# Fitting a nanobody to an acidic surface of a DUF433 protein

Charged side chains are comfortable in water, so a binder that covers them must offer something in return. The site on this bacterial DUF433 domain-containing protein posed that problem: its helices and loops mixed numerous carboxylates with aromatic and aliphatic side chains.

Target sequence: MTAYSNIIKINPNKRFGKPCIRETRITVYDVLKYLASGMQIEQIIDDFPELTKEDISACLAFAADREHKLQYA

Starting nanobody: QVQLQESGGGLEQAGDSLRLSCAASGLTHRIGGMGWFRQAPGKEREFVAYINDILGEIYYTNSVKGRFTISRDNAKNTVYLQMNSLKPEDTAVYYCARIYPFRDVTDPANVKYWGQGTQVTVSS

In silico complex, binder last:
Amino acid sequence: MTAYSNIIKINPNKRFGKPCIRETRITVYDVLKYLASGMQIEQIIDDFPELTKEDISACLAFAADREHKLQYA
Amino acid sequence: QVQLQESGGGLEQAGDSLRLSCAASGLTHRIGGMGWFRQAPGKEREFVAYINDILGEIYYTNSVKGRFTISRDNAKNTVYLQMNSLKPEDTAVYYCARIYPFRDVTDPANVKYWGQGTQVTVSS
């Protein structure tokens, strides 16, 4: 089940085709870097009000799915 | 309440160097995007430099590339602007800024918090 498909979008003309959240310019990688820096979801949303908890969860789901596929490629 | 406090401004001669500092207080967590704007007399506030060390991003306006260097202390919410080879046209009030990431960082409308400003004057 792909919980992120309605949230994570790929547009070849935006951010060099990197996966972005909805219609924003925020990439999955940007969110993962913020999480890895130690920021909690609420801290991220407080500073970036266009994001929701579902959006951040979708970034994690996308990354988990991609990691799984790379293991079996 | 988040407060940004600049320091290090002053009077310099053309060709000299100056280092500005900006400390953020009132936060318990790291922030991503910070930068500097400046405002010369009779002009609009203009973008100078931006850093987001979480994302590894640094940008400069063209007129300062190669002369100014933005950096920050990863352990603190402090950002620096090293200004080398100063010119009279660098004379301005320099404002530290907390800038919303994921937006046009050169647009003042995307600044979340402004500092009080510090005067830099460069005589010919």

Residues are numbered sequentially along each chain, not by an antibody scheme. Every structure and outcome here was predicted computationally, and none was tested by experiment. Each variant was built on the baseline, the best design up to that point, and compared with it. All mutations were in the binder.

## CDR3 and the neighbouring loops

Phe102Met replaced a CDR3 ring that lay against target Ile26, Asp30 and Phe48. The mutation was predicted to favor complex formation and entered the baseline. Methionine retained the contacts with target Ile26 and Phe48, so a flexible chain may have suited this hydrophobic patch better than a ring.

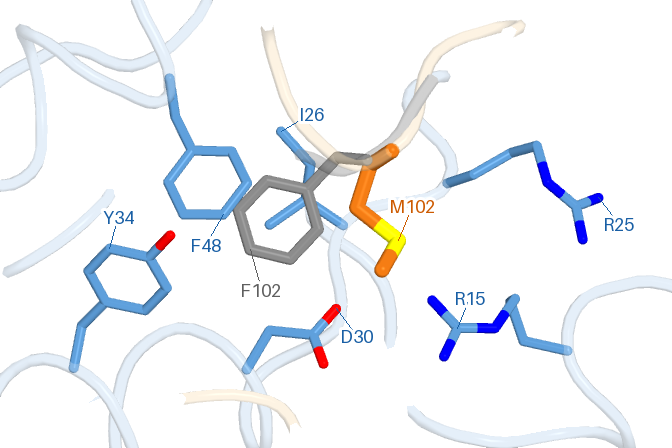
Phe102Met is shown with the old side chain gray, the new one orange, and target residues, including Ile26, Asp30 and Phe48, blue. Each close-up shows one of several predicted models, with close polar atoms joined by dashes; a bond that most other predictions lack is treated as absent in the text.

Asn52Ile/Tyr100Ile altered a CDR2 residue hydrogen-bonded to target Tyr34 and a CDR3 ring resting on target Pro49. With both changes, predicted binding was far poorer, and the baseline stood. No reliable bound arrangement emerged, and either substitution could have been responsible.

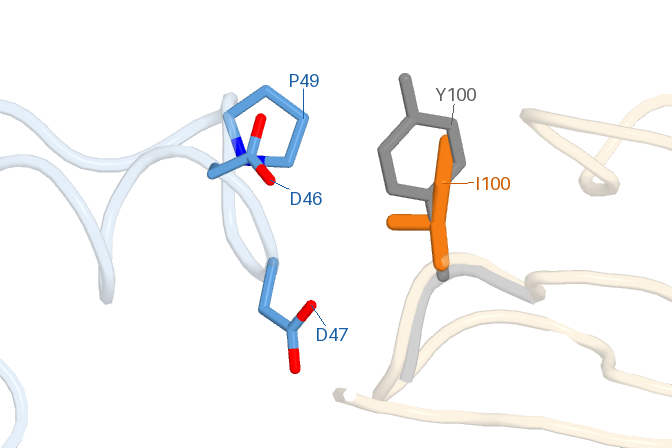
Tyr100Ile is overlaid on the earlier pose beside target Asp46, Asp47 and Pro49.

Ile31Arg put a positive charge on a CDR1 residue that grazed target Asp47. The modelled interface was far worse than the baseline's, and the variant was dropped. It could not be placed reliably despite the nearby acids, perhaps because a second arginine beside binder Arg30 disturbed the loop.

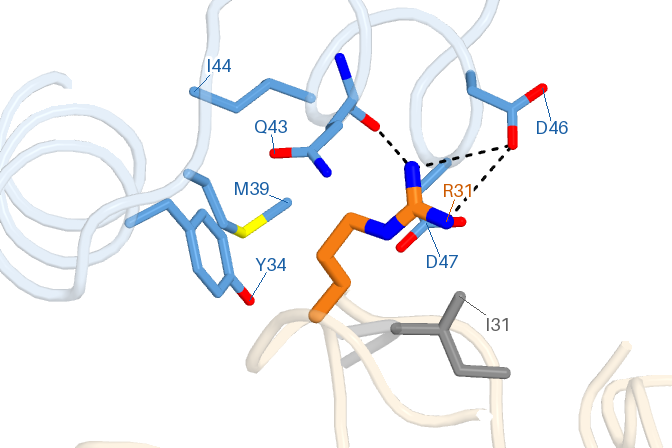
Ile31Arg appears with target Met39, Gln43, Asp46 and Asp47.

Asp107Ser removed a CDR3 charge that had no lasting contact with the target. It seemed inconsequential for predicted binding and was not kept. Serine likewise stayed clear of the interface.

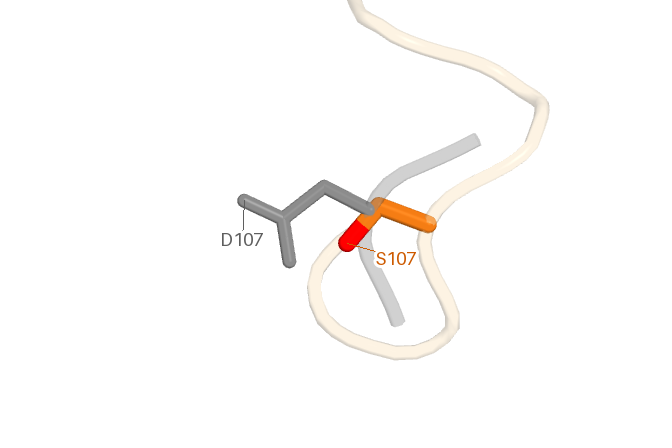
Asp107Ser is shown with no target residue close enough to draw.

## CDR2 and the salt bridges

Ile54Leu/Arg103Glu changed two contact residues. Ile54 lay against target Lys33, Tyr34 and Ser37, with a backbone hydrogen bond to that lysine, while Arg103 formed a salt bridge with target Glu50. The computed effect on binding was strongly negative, and neither mutation was retained. The complex became uncertain; repulsion between the two glutamates was plausible, although leucine's part was not separated.

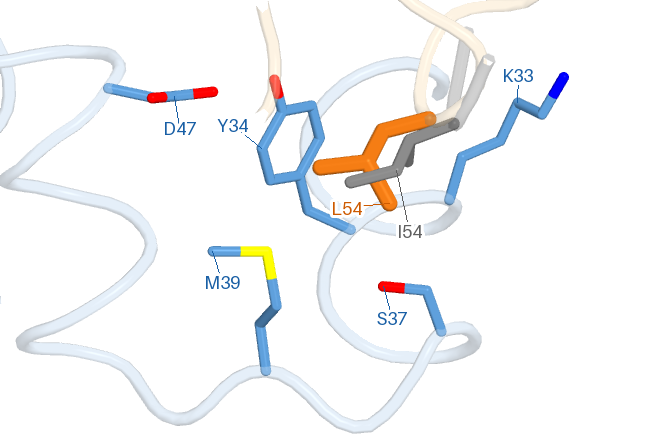
Ile54Leu is superimposed on the earlier pose near target Lys33, Tyr34 and Ser37.

Arg30Val/Leu55Lys/Lys112Phe replaced an arginine brushing target Ser37 and Met39, a leucine nestled against target Asp30, Lys33 and Tyr34, and a lysine paired with target Asp46. This variant was expected to bind much more weakly and was discarded. No dependable geometry was found. Losing the salt bridge, or bringing a positive charge near target Lys33, could have explained the result.

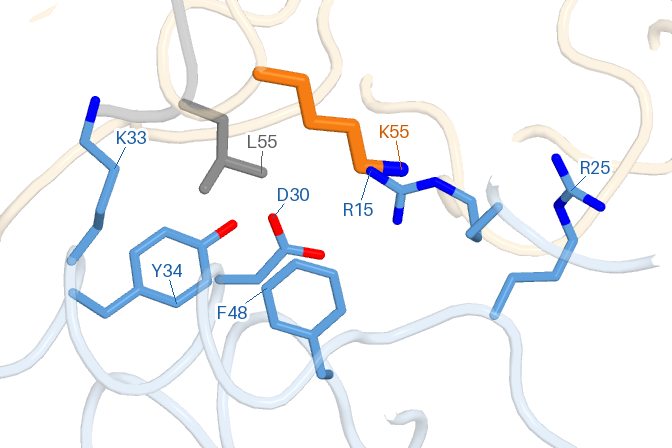
Leu55Lys is drawn among target Asp30, Lys33 and Tyr34.

Gly56Lys added a long side chain where CDR2 just reached target Lys33. It left predicted complex formation about the same, so glycine stayed. The contact remained marginal, suggesting a peripheral position.

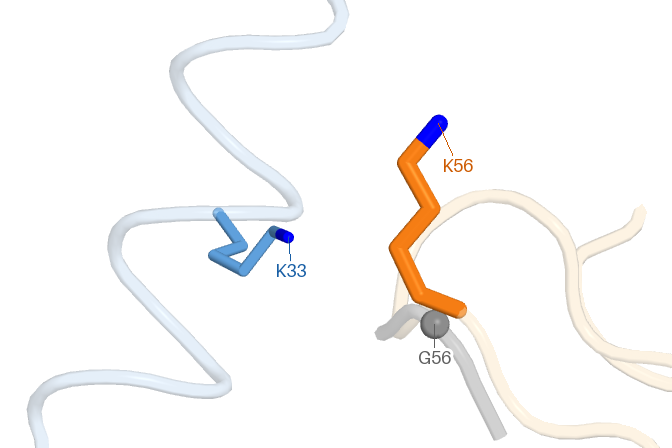
Gly56Lys appears beside target Lys33.

## Around target Asp47

Ile31Glu/Gly32Tyr changed two CDR1 neighbours of target Asp47, which Ile31 touched lightly and Gly32 hydrogen-bonded through its backbone. Once these mutations were made, modelled binding was much poorer, and the baseline held. The contacts could not be resolved, but charge repulsion and crowding by the ring were both possible causes.

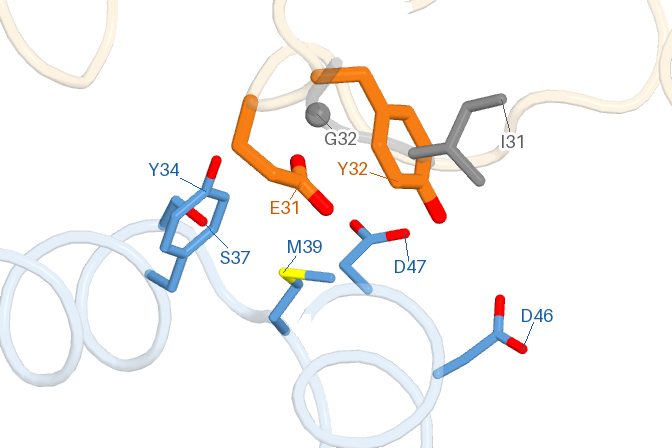
Ile31Glu/Gly32Tyr is shown with target Tyr34, Met39 and Asp47.

Pro101Ile replaced a CDR3 proline seated against target Asp47 and Phe48. The predicted interface was worse than the baseline's, so proline remained. Isoleucine kept both contacts and added a hydrogen bond between its backbone and that of target Asp47. Contacts therefore did not explain the decline; proline may have helped hold the loop's shape.

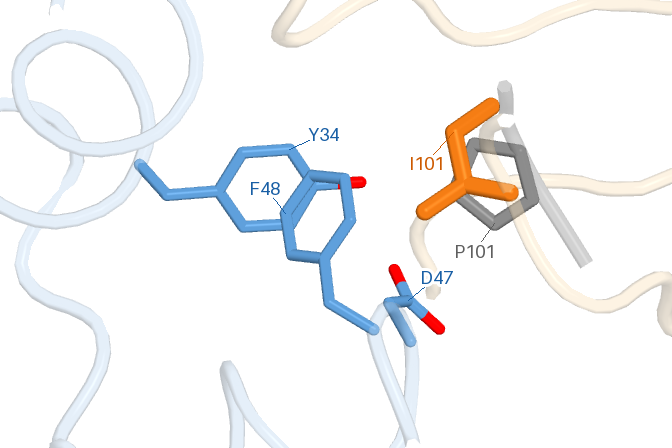
Pro101Ile is drawn against target Tyr34, Asp47 and Phe48.

Ile31Lys/Gly32Lys/Arg98Tyr changed the same CDR1 neighbours of target Asp47, along with an arginine salt-bridged to target Asp46 and Asp47. The combination seemed highly unfavorable to predicted binding and was set aside. No convincing complex formed in the model, suggesting that nearby lysines could not simply stand in for the original interactions.

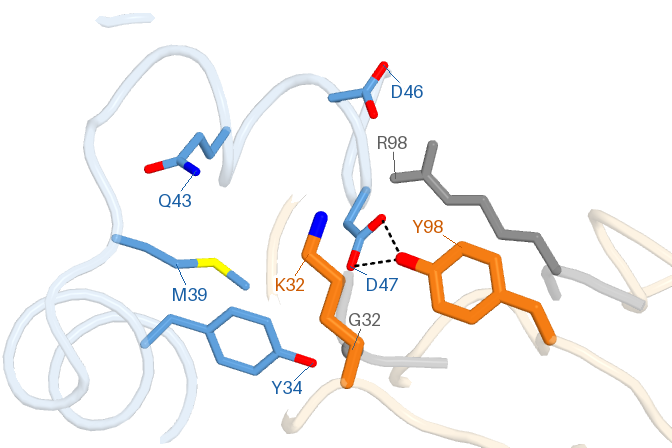
Gly32Lys and Arg98Tyr appear near target Gln43, Asp46 and Asp47.

Tyr100Trp/Pro101Leu/Arg103Tyr altered CDR3, where Tyr100 met target Pro49, Pro101 met target Asp47 and Phe48, and Arg103 paired with target Glu50. The effect on computed binding was sharply negative, and the baseline was unchanged. The binder's placement was unreliable, possibly reflecting added bulk, a looser loop or the missing salt bridge.

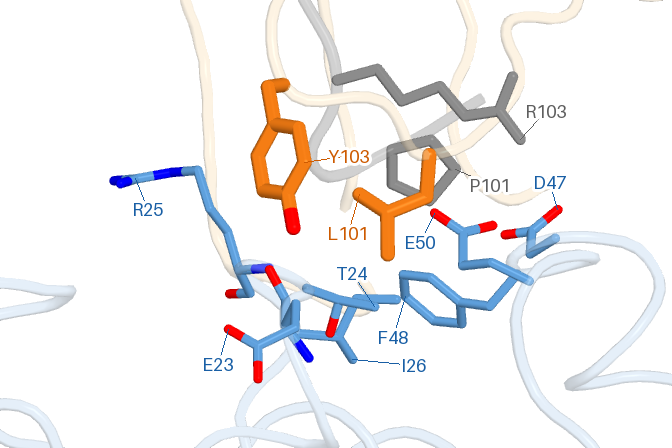
Pro101Leu and Arg103Tyr are laid onto the earlier pose with target Asp47, Phe48 and Glu50.

## CDR1 and the hydrophobic contacts

Arg30Asn/Ile31Arg shifted an arginine one place along CDR1. Arg30 had skimmed target Ser37 and Met39, and Ile31 had skimmed target Asp47. The variant was expected to bind more tightly and became the baseline.

Asn30 made no persistent contact, and Arg31 now lightly touched target Ser37 and Met39. Binder Thr28 gained a backbone hydrogen bond to target Gln43, plus packing and a hydrogen bond with target Asp46. Meanwhile, binder Gly32 lost its bond to target Asp47, and binder Arg98 its bridge to target Asp46. Since Ile31Arg alone had fared badly, its effect depended on position 30, perhaps because the loop accommodated one arginine more easily than two.

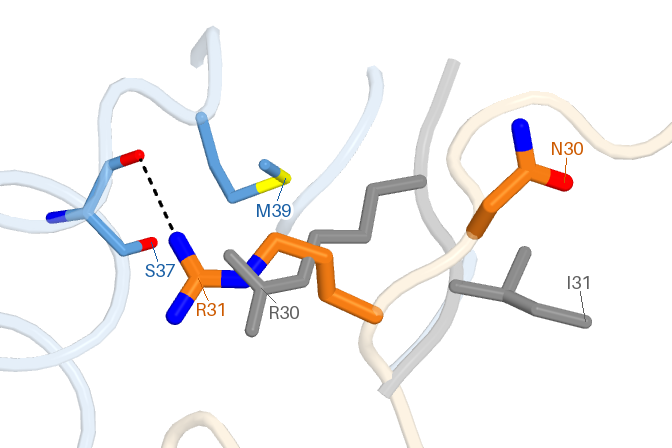
Arg30Asn/Ile31Arg is shown near target Ser37 and Met39, with the old binder laid onto the new pose.

Thr28Leu/Asn52Met/Met102Gly involved all three loops. Thr28 bonded to target Gln43 and Asp46, Asn52 bonded to target Tyr34, and Met102 now lay against target Ile26, Asp30 and Phe48. Together the mutations were predicted to favor complex formation, and all were carried forward.

Leu28 kept the backbone bond to target Gln43 and leaned on that residue and target Asp46. Met52 rested against target Tyr34, while Gly102 scarcely reached target Arg25, Ile26 and Phe48. New nonpolar packing may have outweighed the lost contacts, but no single mutation could be credited.

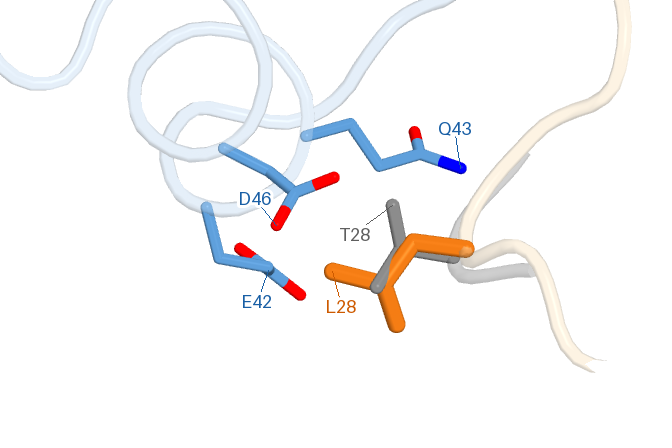
Thr28Leu appears with target Glu42, Gln43 and Asp46.

His29Tyr/Tyr100His/Gly102Phe replaced a histidine that contacted target Met39 and Gln43 and hydrogen-bonded to target Asp47, the tyrosine on target Pro49, and the glycine near target Arg25, Ile26 and Phe48. With these changes, expected binding was far poorer, and none was kept. No trustworthy structure resulted; losing the histidine's bond or restoring bulk at position 102 might have contributed.

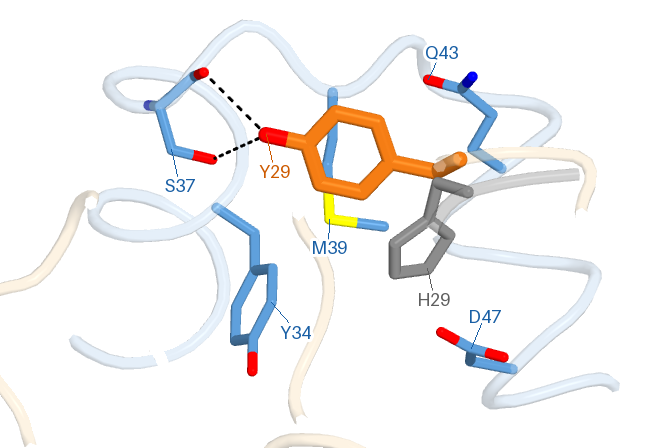
His29Tyr is drawn with target Met39, Gln43 and Asp47.

Ile54Tyr/Gly102Glu enlarged a residue fitted against target Lys33, Tyr34, Ser37 and Met39, and put a charge at the glycine near target Phe48. The computed interface was far worse than the baseline's, and the variant was rejected.

Tyr54 hydrogen-bonded to target Lys33 and Ser37 but left target Met39, and binder Arg31 lost a bond it had acquired to the backbone of target Ser37. Glu102 paired with target Arg15 and contacted target Phe48, yet sat close to target Asp30. That repulsion and the disturbed packing may have cost more than the new bonds returned.

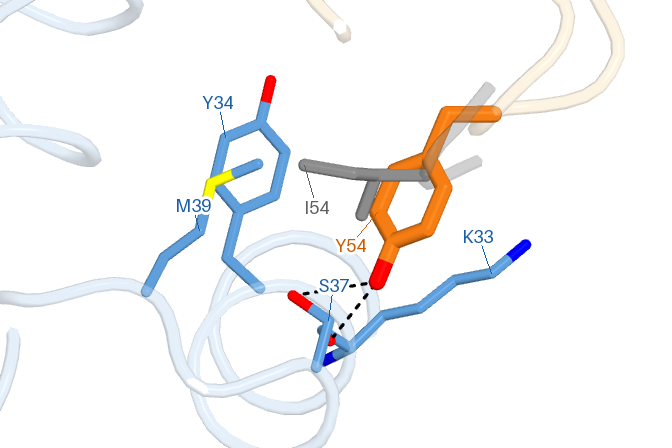
Ile54Tyr appears among target Lys33, Tyr34, Ser37 and Met39.

Leu28Thr/His29Tyr/Met52Asn changed the leucine on target Gln43 and Asp46, the histidine on target Met39, Gln43 and Asp47, and the methionine on target Tyr34. It seemed unfavorable to predicted binding, and the baseline stood.

Thr28 and Asn52 recovered their hydrogen bonds to target Asp46 and Tyr34, and Tyr29 bonded to the backbone of target Ser37 instead of to target Asp47. Binder Arg31 lost its own bond to that backbone, and binder Ile54 lost contact with target Met39. Tyrosine may have displaced its neighbours, although the reversions could also have mattered.

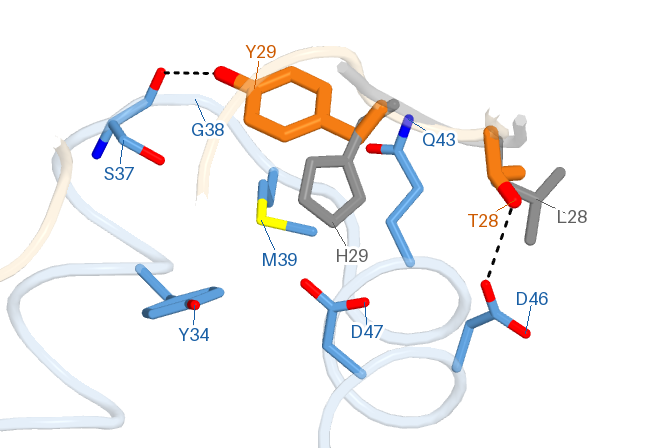
Leu28Thr and His29Tyr are shown with target Ser37, Gln43, Asp46 and Asp47.

## The interface as a whole

The best design carried Thr28Leu/Arg30Asn/Ile31Arg/Asn52Met/Phe102Gly. It was predicted to be far better than the starting nanobody, with moderate confidence in the modelled interface.

Final sequence: QVQLQESGGGLEQAGDSLRLSCAASGLLHNRGGMGWFRQAPGKEREFVAYIMDILGEIYYTNSVKGRFTISRDNAKNTVYLQMNSLKPEDTAVYYCARIYPGRDVTDPANVKYWGQGTQVTVSS

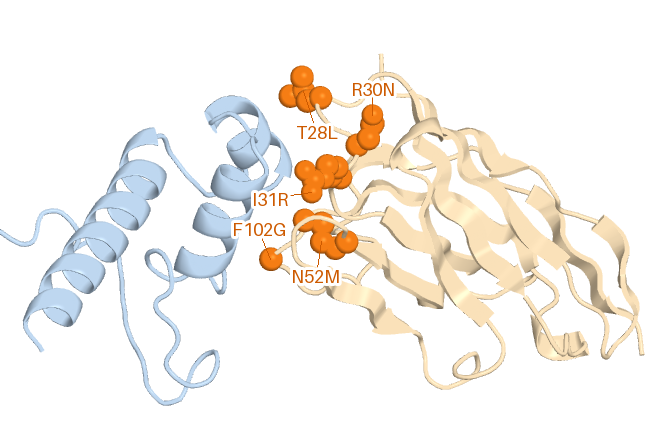
The final complex is shown with the target pale blue, the binder pale orange, and side chains that differ from the start as orange spheres.

The predictions favored positive CDR3 side chains facing the acids: binder Arg98, Arg103 and Lys112 paired with target Asp47, Glu50 and Asp46, respectively. They also favored nonpolar, nonaromatic CDR2 residues (Met52, Ile54 and Leu55) around target Tyr34, with the rings of binder Tyr100 and Pro101 against target Pro49 and Phe48. In CDR1, the preferred design used Leu28 for packing, His29 to hydrogen-bond with target Asp47, and Arg31, accompanied by Asn30, to reach the backbone of target Ser37. Position 102 did not need a large side chain.

The predictions disfavored adjacent arginines at binder positions 30 and 31, and isoleucine in place of Pro101. Variants that removed a salt-bridging residue, enlarged Gly32, put tyrosine at position 29 or placed an acid near the target's carboxylates also fared worse, although those changes were only examined alongside others.